Substitutions in a nanobody against a bacterial HEPN domain-containing protein

A tyrosine stood out in the helical site on this bacterial HEPN domain-containing protein, since it offered a binder both a ring to pack against and a hydroxyl for hydrogen bonding. All structures and binding outcomes described here were computed rather than measured.

Target sequence: MTKDEHIRYWLQGAGHDLKAAESLFESKKYDWCLFIAHLVLEKAIKAIFALKHDKVPPKTHNLVKLAEQSLIELTDERQIFFDEVNDFNLEVRYPDFKHDFYNSCTKDFTEMYFNKIKENYQWLKSLIESGK

Starting nanobody (VHH): QVQLQESGGGLVQAGGSLRLSCAASGRTSGLSTMGWFRQAPGKEREFVTAILWIGGSTNYADSVKGRFTISRDNAKNTAYLQMNSLKPEDTAVYYCAGLVRVLSGGSRFKFYWGQGTQVTVSS

Modelled complex:
């Protein structure tokens, strides 16, 4: 598999997962939406790793560590956000689903995080386009 | 545990302004998002606005865009809602809400509510 094929492999995986996360959001599976959305960023960063190195990306799910190993500069703001997203990969759960009021709040807050994840995904893709 | 305390509600004339505050106390190191919901008599509670604690990205309900502004002071763990050009339709109990990230190993978020503050806009 060529370098370009490895980059495409990771990006196609990220795009596939993005569609899955969107479907989960529409189905009100907000914990699963954010869990899958983490994988979108992970795969985008792995595509950058493949661009920067001629070897298999690390098996870590830690977005901050993976970004460092991929020679991606993170602002303090992005590092903190990636750390928040890392927790989605571990076990994102409803804090308390016994309150109908809470379910409405979870949707809007999930949407804010998911939109921010999508913005970072586009930013990561732009690094691939500029860094060849 | 996190406790949310709203303040700044009251009675105001249509076209007037109010500023709500929501102070978070307790274990706030995982504070991730703060926002406001409101409930008018006989209606379901609705989203008003929220802000991501880090980075300050915001979201607004269409009914309040251009009139309401959310902001935060991270050092005081406080969110503010500036409400301008108030209308009688804005009359409601306003609830602060907070999403707090639990420490690693739990891998979860907890949702907290304030007690609410009454906003009444007279015509």
């Amino acid at each position: 598999m060529t370098k370009d094929e490895h980059i495409r492999y990771w990006l196609q995986g990220a795009g596939h997962d993005l569609k899955a996360a969107e479907s989960l959001f529409e189905s009100k599976k907000y914990d699963w939406c954010l869990f899958i959305a983490h994988l979108v960023l992970e795969k985008a960063i792995k595509a950058i790793f493949a661009l920067k190195h001629d070897k298999v990306p690390p098996k870590t799910h830690n977005l901050v560590k993976l970004a460092e190993q991929s020679l991606i500069e993170l602002t303090d703001e992005r590092q903190i956000f990636f750390d928040e997203v890392n927790d989605f990969n571990l076990e994102v759960r409803y804090p308390d689903f016994k309150h109908d009021f809470y379910n409405s709040c979870t949707k809007d807050f999930t949407e804010m995080y998911f939109n921010k994840i999508k913005e970072n995904y586009q930013w990561l893709k732009s690094l691939i386009e500029s860094g060849k | 545990q996190v406790q949310l305390q709203e303040s700044g509600g009251g009675l105001v004339q249509a076209g007037g302004s109010l500023r709500l505050s929501c102070a978070a106390s307790g274990r706030t190191s995982g504070l991730s998002t703060m926002g406001w919901f409101r409930q008018a008599p006989g209606k379901e509670r609705e989203f008003v606005t929220a802000i991501l604690w880090i980075g300050g990205s915001t979201n607004y309900a269409d009914s309040v865009k251009g009139r309401f502004t959310i902001s935060r002071d991270n050092a005081k763990n406080t969110a503010y809602l500036q409400m301008n050009s108030l209308k009688p339709e804005d009359t409601a109990v306003y609830y602060c809400a907070g999403l707090v990230r639990v420490l690693s190993g739990g891998s979860r978020f907890k949702f907290y509510w304030g007690q609410g503050t009454q906003v009444t806009v007279s015509s």

Numbering is sequential along each chain, with no antibody scheme. In the starting model, that tyrosine, target Y113, was hydrogen bonded to binder S32 and T33. Target F109 and M112 supplied hydrophobic surface, while target E77, E84 and D87 made another part of the site acidic. The starting nanobody was the first running best.

1. The first candidate carried S107A in CDR3, and predicted binding dropped. The serine had only grazed target L90 and E91, yet the alanine variant could not be placed reliably on the target. Such light contacts did not explain the loss, and S107 stayed.

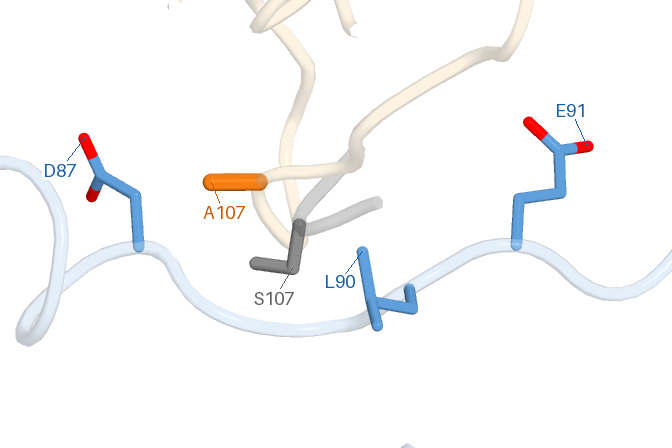
S107A beside target D87, L90 and E91, with the old side chain in gray, the new one in orange and target residues in blue. These views use one predicted model apiece and draw its polar contacts as dashes; some don't hold up in repeat predictions, and the text doesn't count them.

2. The binder bearing A50L in CDR2 was predicted to underperform the running best. Alanine had fitted against target F109 and M112, whereas leucine gave no dependable binding geometry. Although leucine suits hydrophobic neighbors, there was probably too little room for it here.

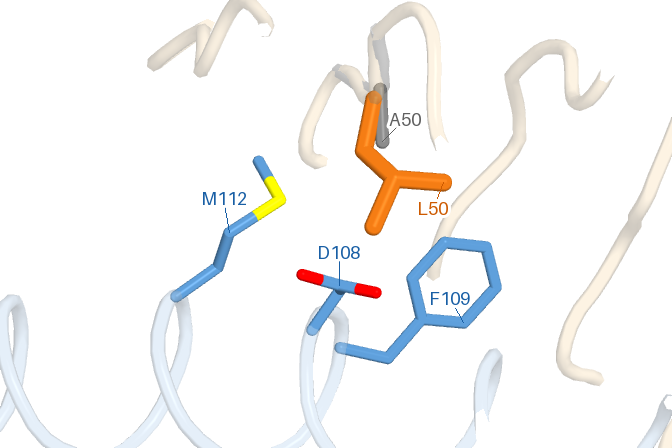
A50L overlaid on the earlier design's pose, with target D108, F109 and M112.

3. For G55H in CDR2, the computed call was weaker binding. Glycine had made marginal contact with target E77, and the histidine variant's placement was uncertain. Glycine allows backbone angles that other residues adopt poorly, so the cost may have come from loop shape.

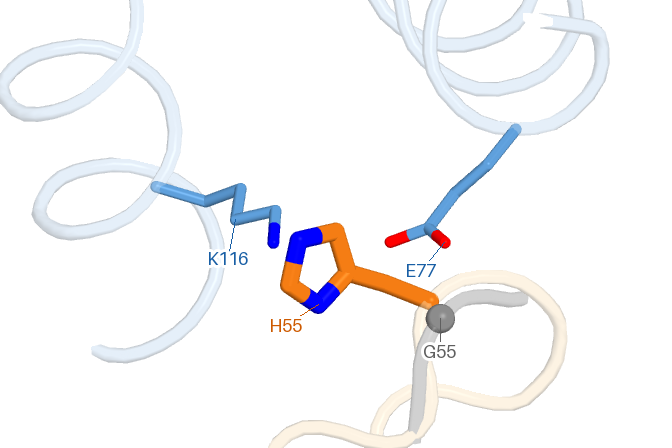
G55H overlaid on the earlier design's pose, with target E77 and K116.

4. Our calculations indicated that N59F in CDR2 disfavored complex formation. Asparagine had rested against target M112, but no well-defined complex emerged with phenylalanine. Aromatic rings often pair well with methionine, so size or orientation may have been the obstacle.

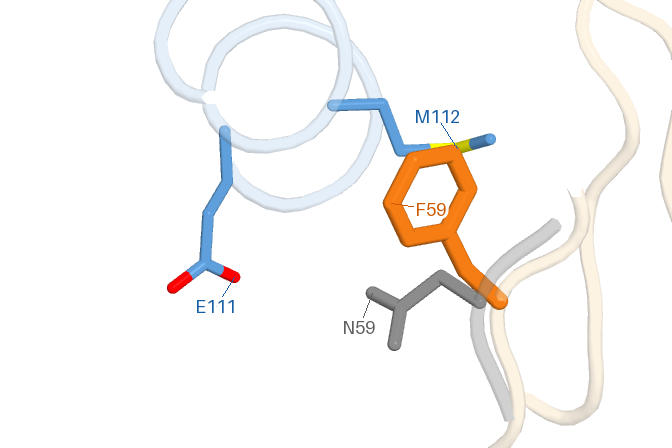
N59F overlaid on the earlier design's pose, with target E111 and M112.

5. With R101I in CDR3, modelled binding fell. Arginine had lain against target E84 and formed a salt bridge with target D87. The isoleucine variant had no trustworthy pose, plausibly because a short, uncharged side chain could not replace that pairing with an acidic surface.

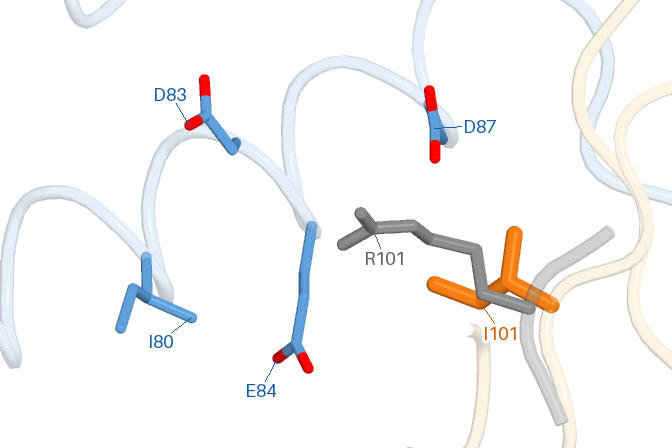
R101I overlaid on the earlier design's pose, with target I80, D83, E84 and D87.

6. The candidate bearing I54R in CDR2 did worse than the running best in the predictions. Isoleucine had packed against target E77 and I80, while arginine's contacts could not be assigned with confidence. A positive charge near glutamate might look attractive, but nonpolar packing against target I80 may have mattered more.

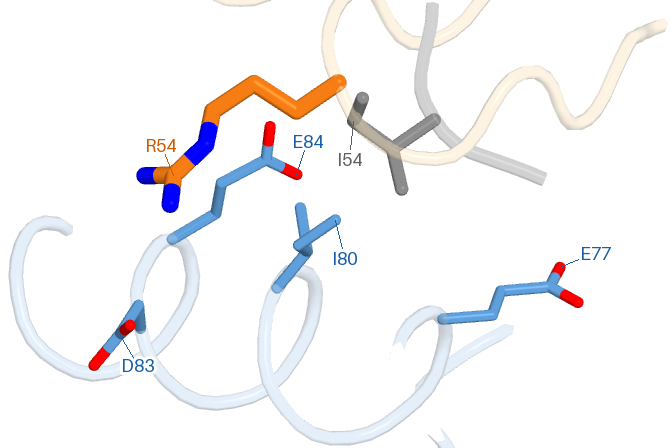
I54R with target E77, I80, D83 and E84.

7. For G98W at the base of CDR3, the prediction was weakened binding. Glycine had just brushed target F109, and tryptophan left the complex poorly defined. The bulky indole may have disturbed the nanobody's own packing or the path of the loop.

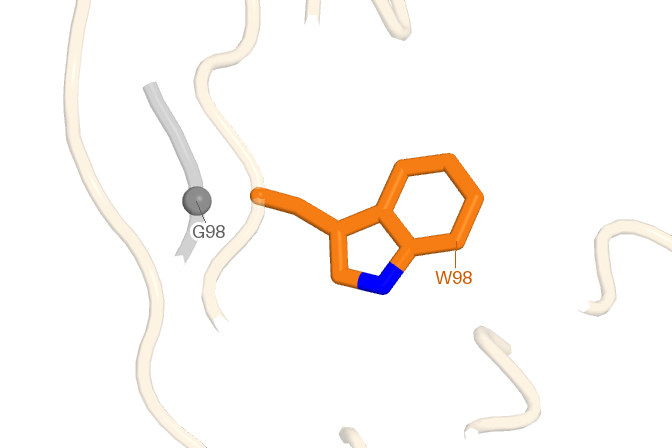
G98W, with no target residue close enough to be drawn.

8. The calculations suggested that F109N in the binder's CDR3 worked against complex formation. The phenylalanine had leaned on target F88, and the asparagine variant found no convincing placement. Trading an aromatic face for a small polar amide probably removed useful packing. The starting nanobody remained the running best.

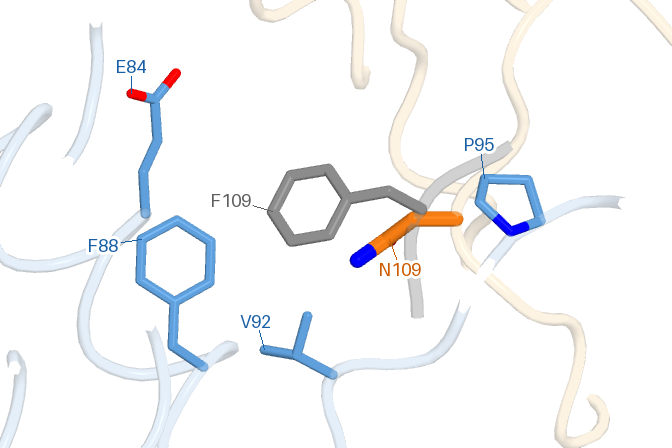
Binder F109N overlaid on the earlier design's pose, with target E84, F88, V92 and P95.

9. With T33I in CDR1, predicted binding rose. Threonine had packed against target F109 and hydrogen bonded to target Y113; isoleucine gave up that bond and packed against both rings. It kept threonine's branched shape while adding nonpolar surface, which apparently suited this aromatic patch better than a hydroxyl. T33I was carried forward.

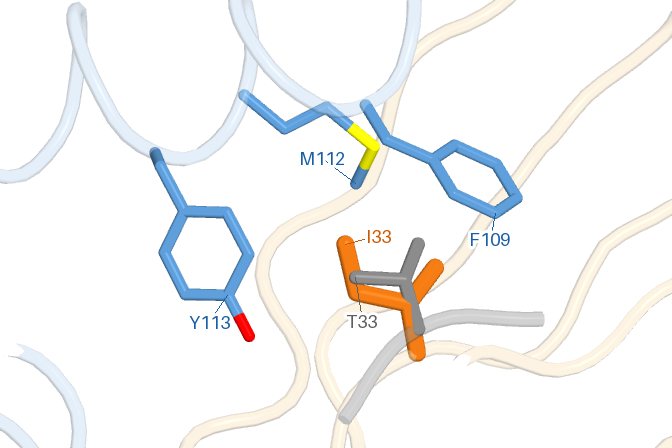
T33I with target F109, M112 and Y113.

10. The binder bearing R108E in CDR3 was predicted to fall far short of the running best. Arginine had lain against target D87, and the glutamate variant could not be positioned reliably. Repulsion between neighboring carboxylates was a likely cause, so R108 stayed.

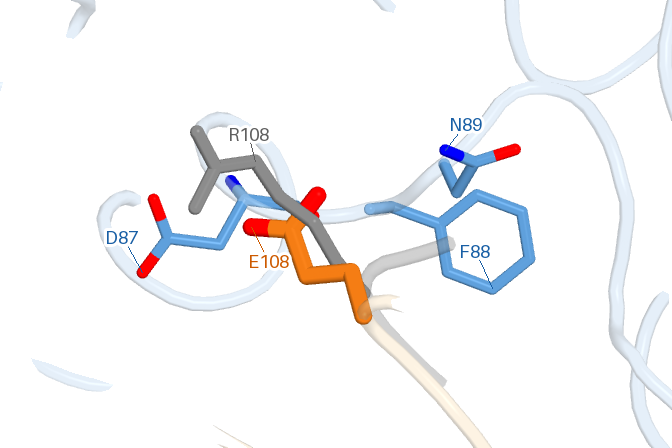
R108E overlaid on the earlier design's pose, with target D87, F88 and N89.

11. For I33G in CDR1, the computed call was much weaker binding. Glycine removed the side chain that had covered target F109 and Y113, and no credible pose remained. Together with T33I, this suggested that the position needed enough nonpolar bulk to meet both rings. I33 was retained.

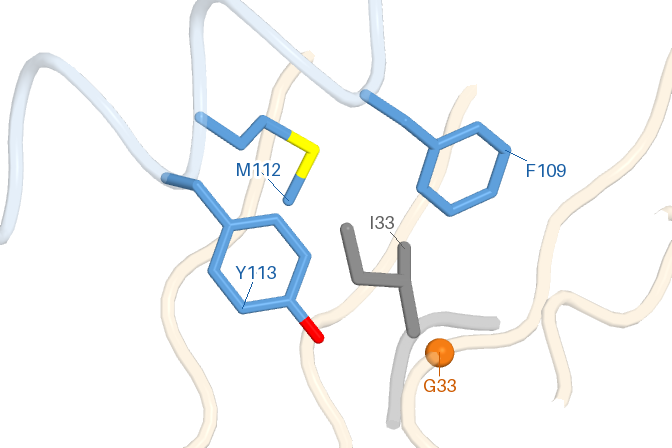
I33G with target F109, M112 and Y113.

12. Our calculations indicated that L52F in CDR2 favored complex formation. Leucine had contacted target M112 and Y113 in the starting model, but in the running best it lay against target K116. Phenylalanine reached M112, Y113 and K116 together, probably because its broad ring could span the hydrophobic patch and the lysine's aliphatic stem. L52F joined T33I in the running best.

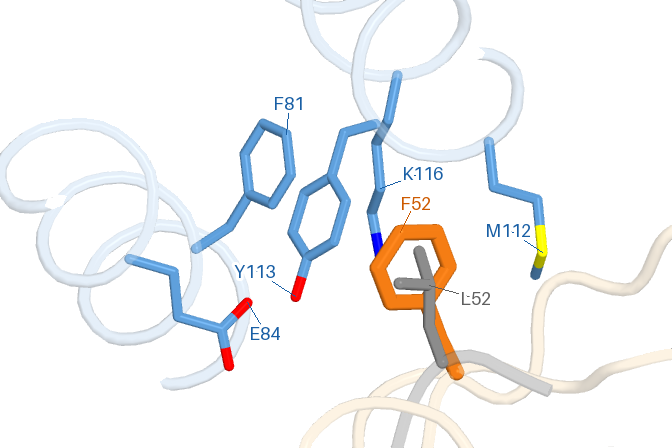
L52F with target F81, E84, M112, Y113 and K116.

13. With S57H in CDR2, modelled binding dropped sharply. Serine had only skimmed target M112 and K116, and the histidine variant's placement was unresolved. Those faint contacts did not account for so large a loss, though crowding was one possibility. S57 stayed.

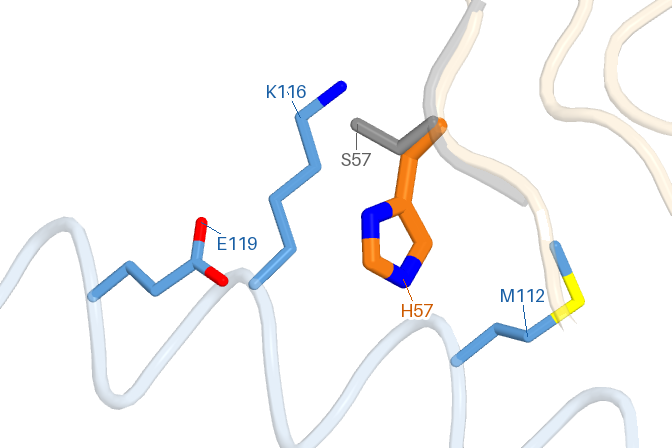
S57H overlaid on the earlier design's pose, with target M112, K116 and E119.

14. The binder bearing F109W in CDR3 was predicted to outperform the running best. Phenylalanine had been resting on target D87 and F88. Tryptophan instead packed against target E84, D87, F101 and Y113 and hydrogen bonded to D87, while binder R101 gained a hydrogen bond to the backbone of target D83. Given the asparagine result, the benefit plausibly came from combining a large aromatic surface with a hydrogen bond donor. F109W was carried forward.

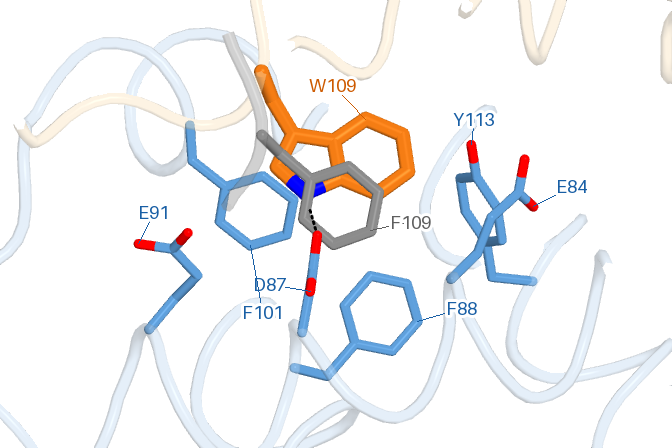
Binder F109W with target E84, D87, F88, E91, F101 and Y113.

15. For G55P in CDR2, the prediction was greatly weakened binding. Proline packed against target E77, which glycine had scarcely reached, and binder W109 picked up contact with target E91. The added contacts did not explain the outcome. Since histidine had also fared worse here, the loop probably depended on glycine's small size or backbone freedom, and G55 stayed.

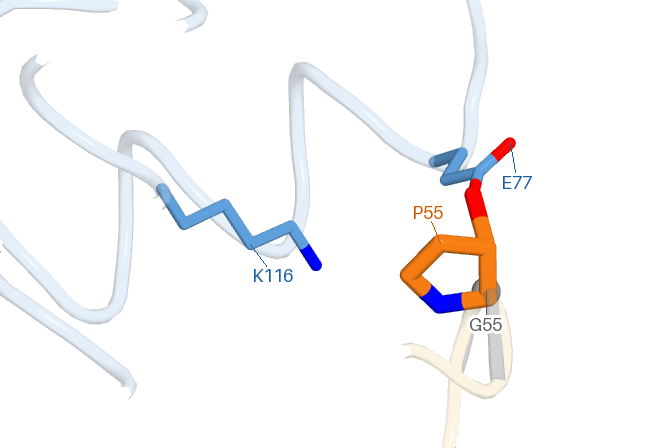
G55P with target E77 and K116.

16. The calculations indicated that G106D in CDR3 was roughly neutral toward complex formation. Neither glycine nor aspartate kept up any contact with the target, which probably explained why the added charge mattered so little. The substitution was not carried forward.

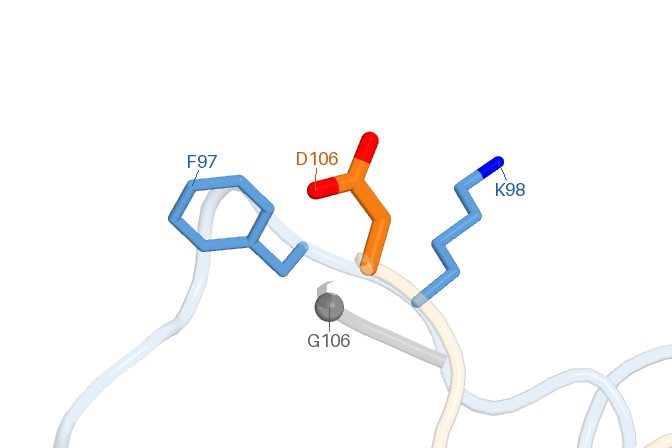
G106D with target F97 and K98.

The overall best was candidate 14, which combined T33I, L52F and F109W. It was predicted to bind far better than the starting nanobody, and its interface was modelled with confidence.

Final sequence: QVQLQESGGGLVQAGGSLRLSCAASGRTSGLSIMGWFRQAPGKEREFVTAIFWIGGSTNYADSVKGRFTISRDNAKNTAYLQMNSLKPEDTAVYYCAGLVRVLSGGSRWKFYWGQGTQVTVSS

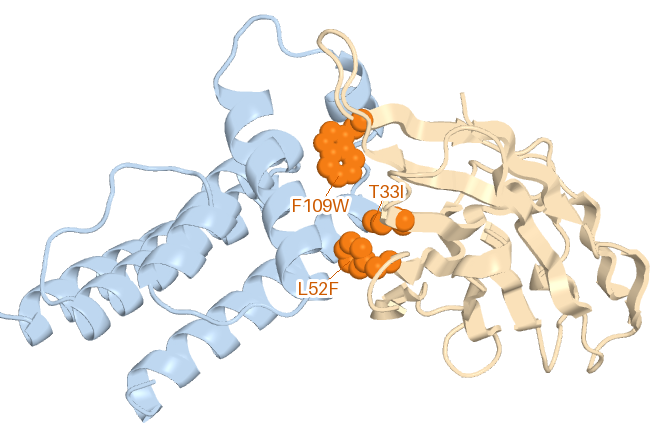
The whole final complex, with the target in pale blue, the binder in pale orange and side chains that differ from the start as orange spheres.

Against this target, the predictions favored close nonpolar coverage of F109, M112 and Y113. In the final model, binder I33 met that whole patch, and binder F52 spanned target F81, M112, Y113 and K116, pointing to a branched hydrophobic side chain at position 33 and an aromatic one at 52. Binder F37, A50, N59, L99 and F111 added packing around the patch, while binder I54 covered target E77 and I80.

On the acidic stretch, the predictions favored positive charge and hydrogen bond donors. That meant arginine at binder positions 101 and 108, with R101 forming a salt bridge to target D87, and tryptophan at binder position 109 for both packing and a hydrogen bond. Binder S32 also hydrogen bonded to target E84 and Y113, although it was never varied.

The binder changes that the predictions disfavored were loss of the charge at 101, its reversal at 108, arginine at 54, alanine at 107, and smaller side chains at 33 or 109. They also argued for keeping G55 and against the bulkier residues tried at 50, 57, 59 and 98. Extra size appeared to pay only where an existing side chain already lay against the target and had room to extend its packing.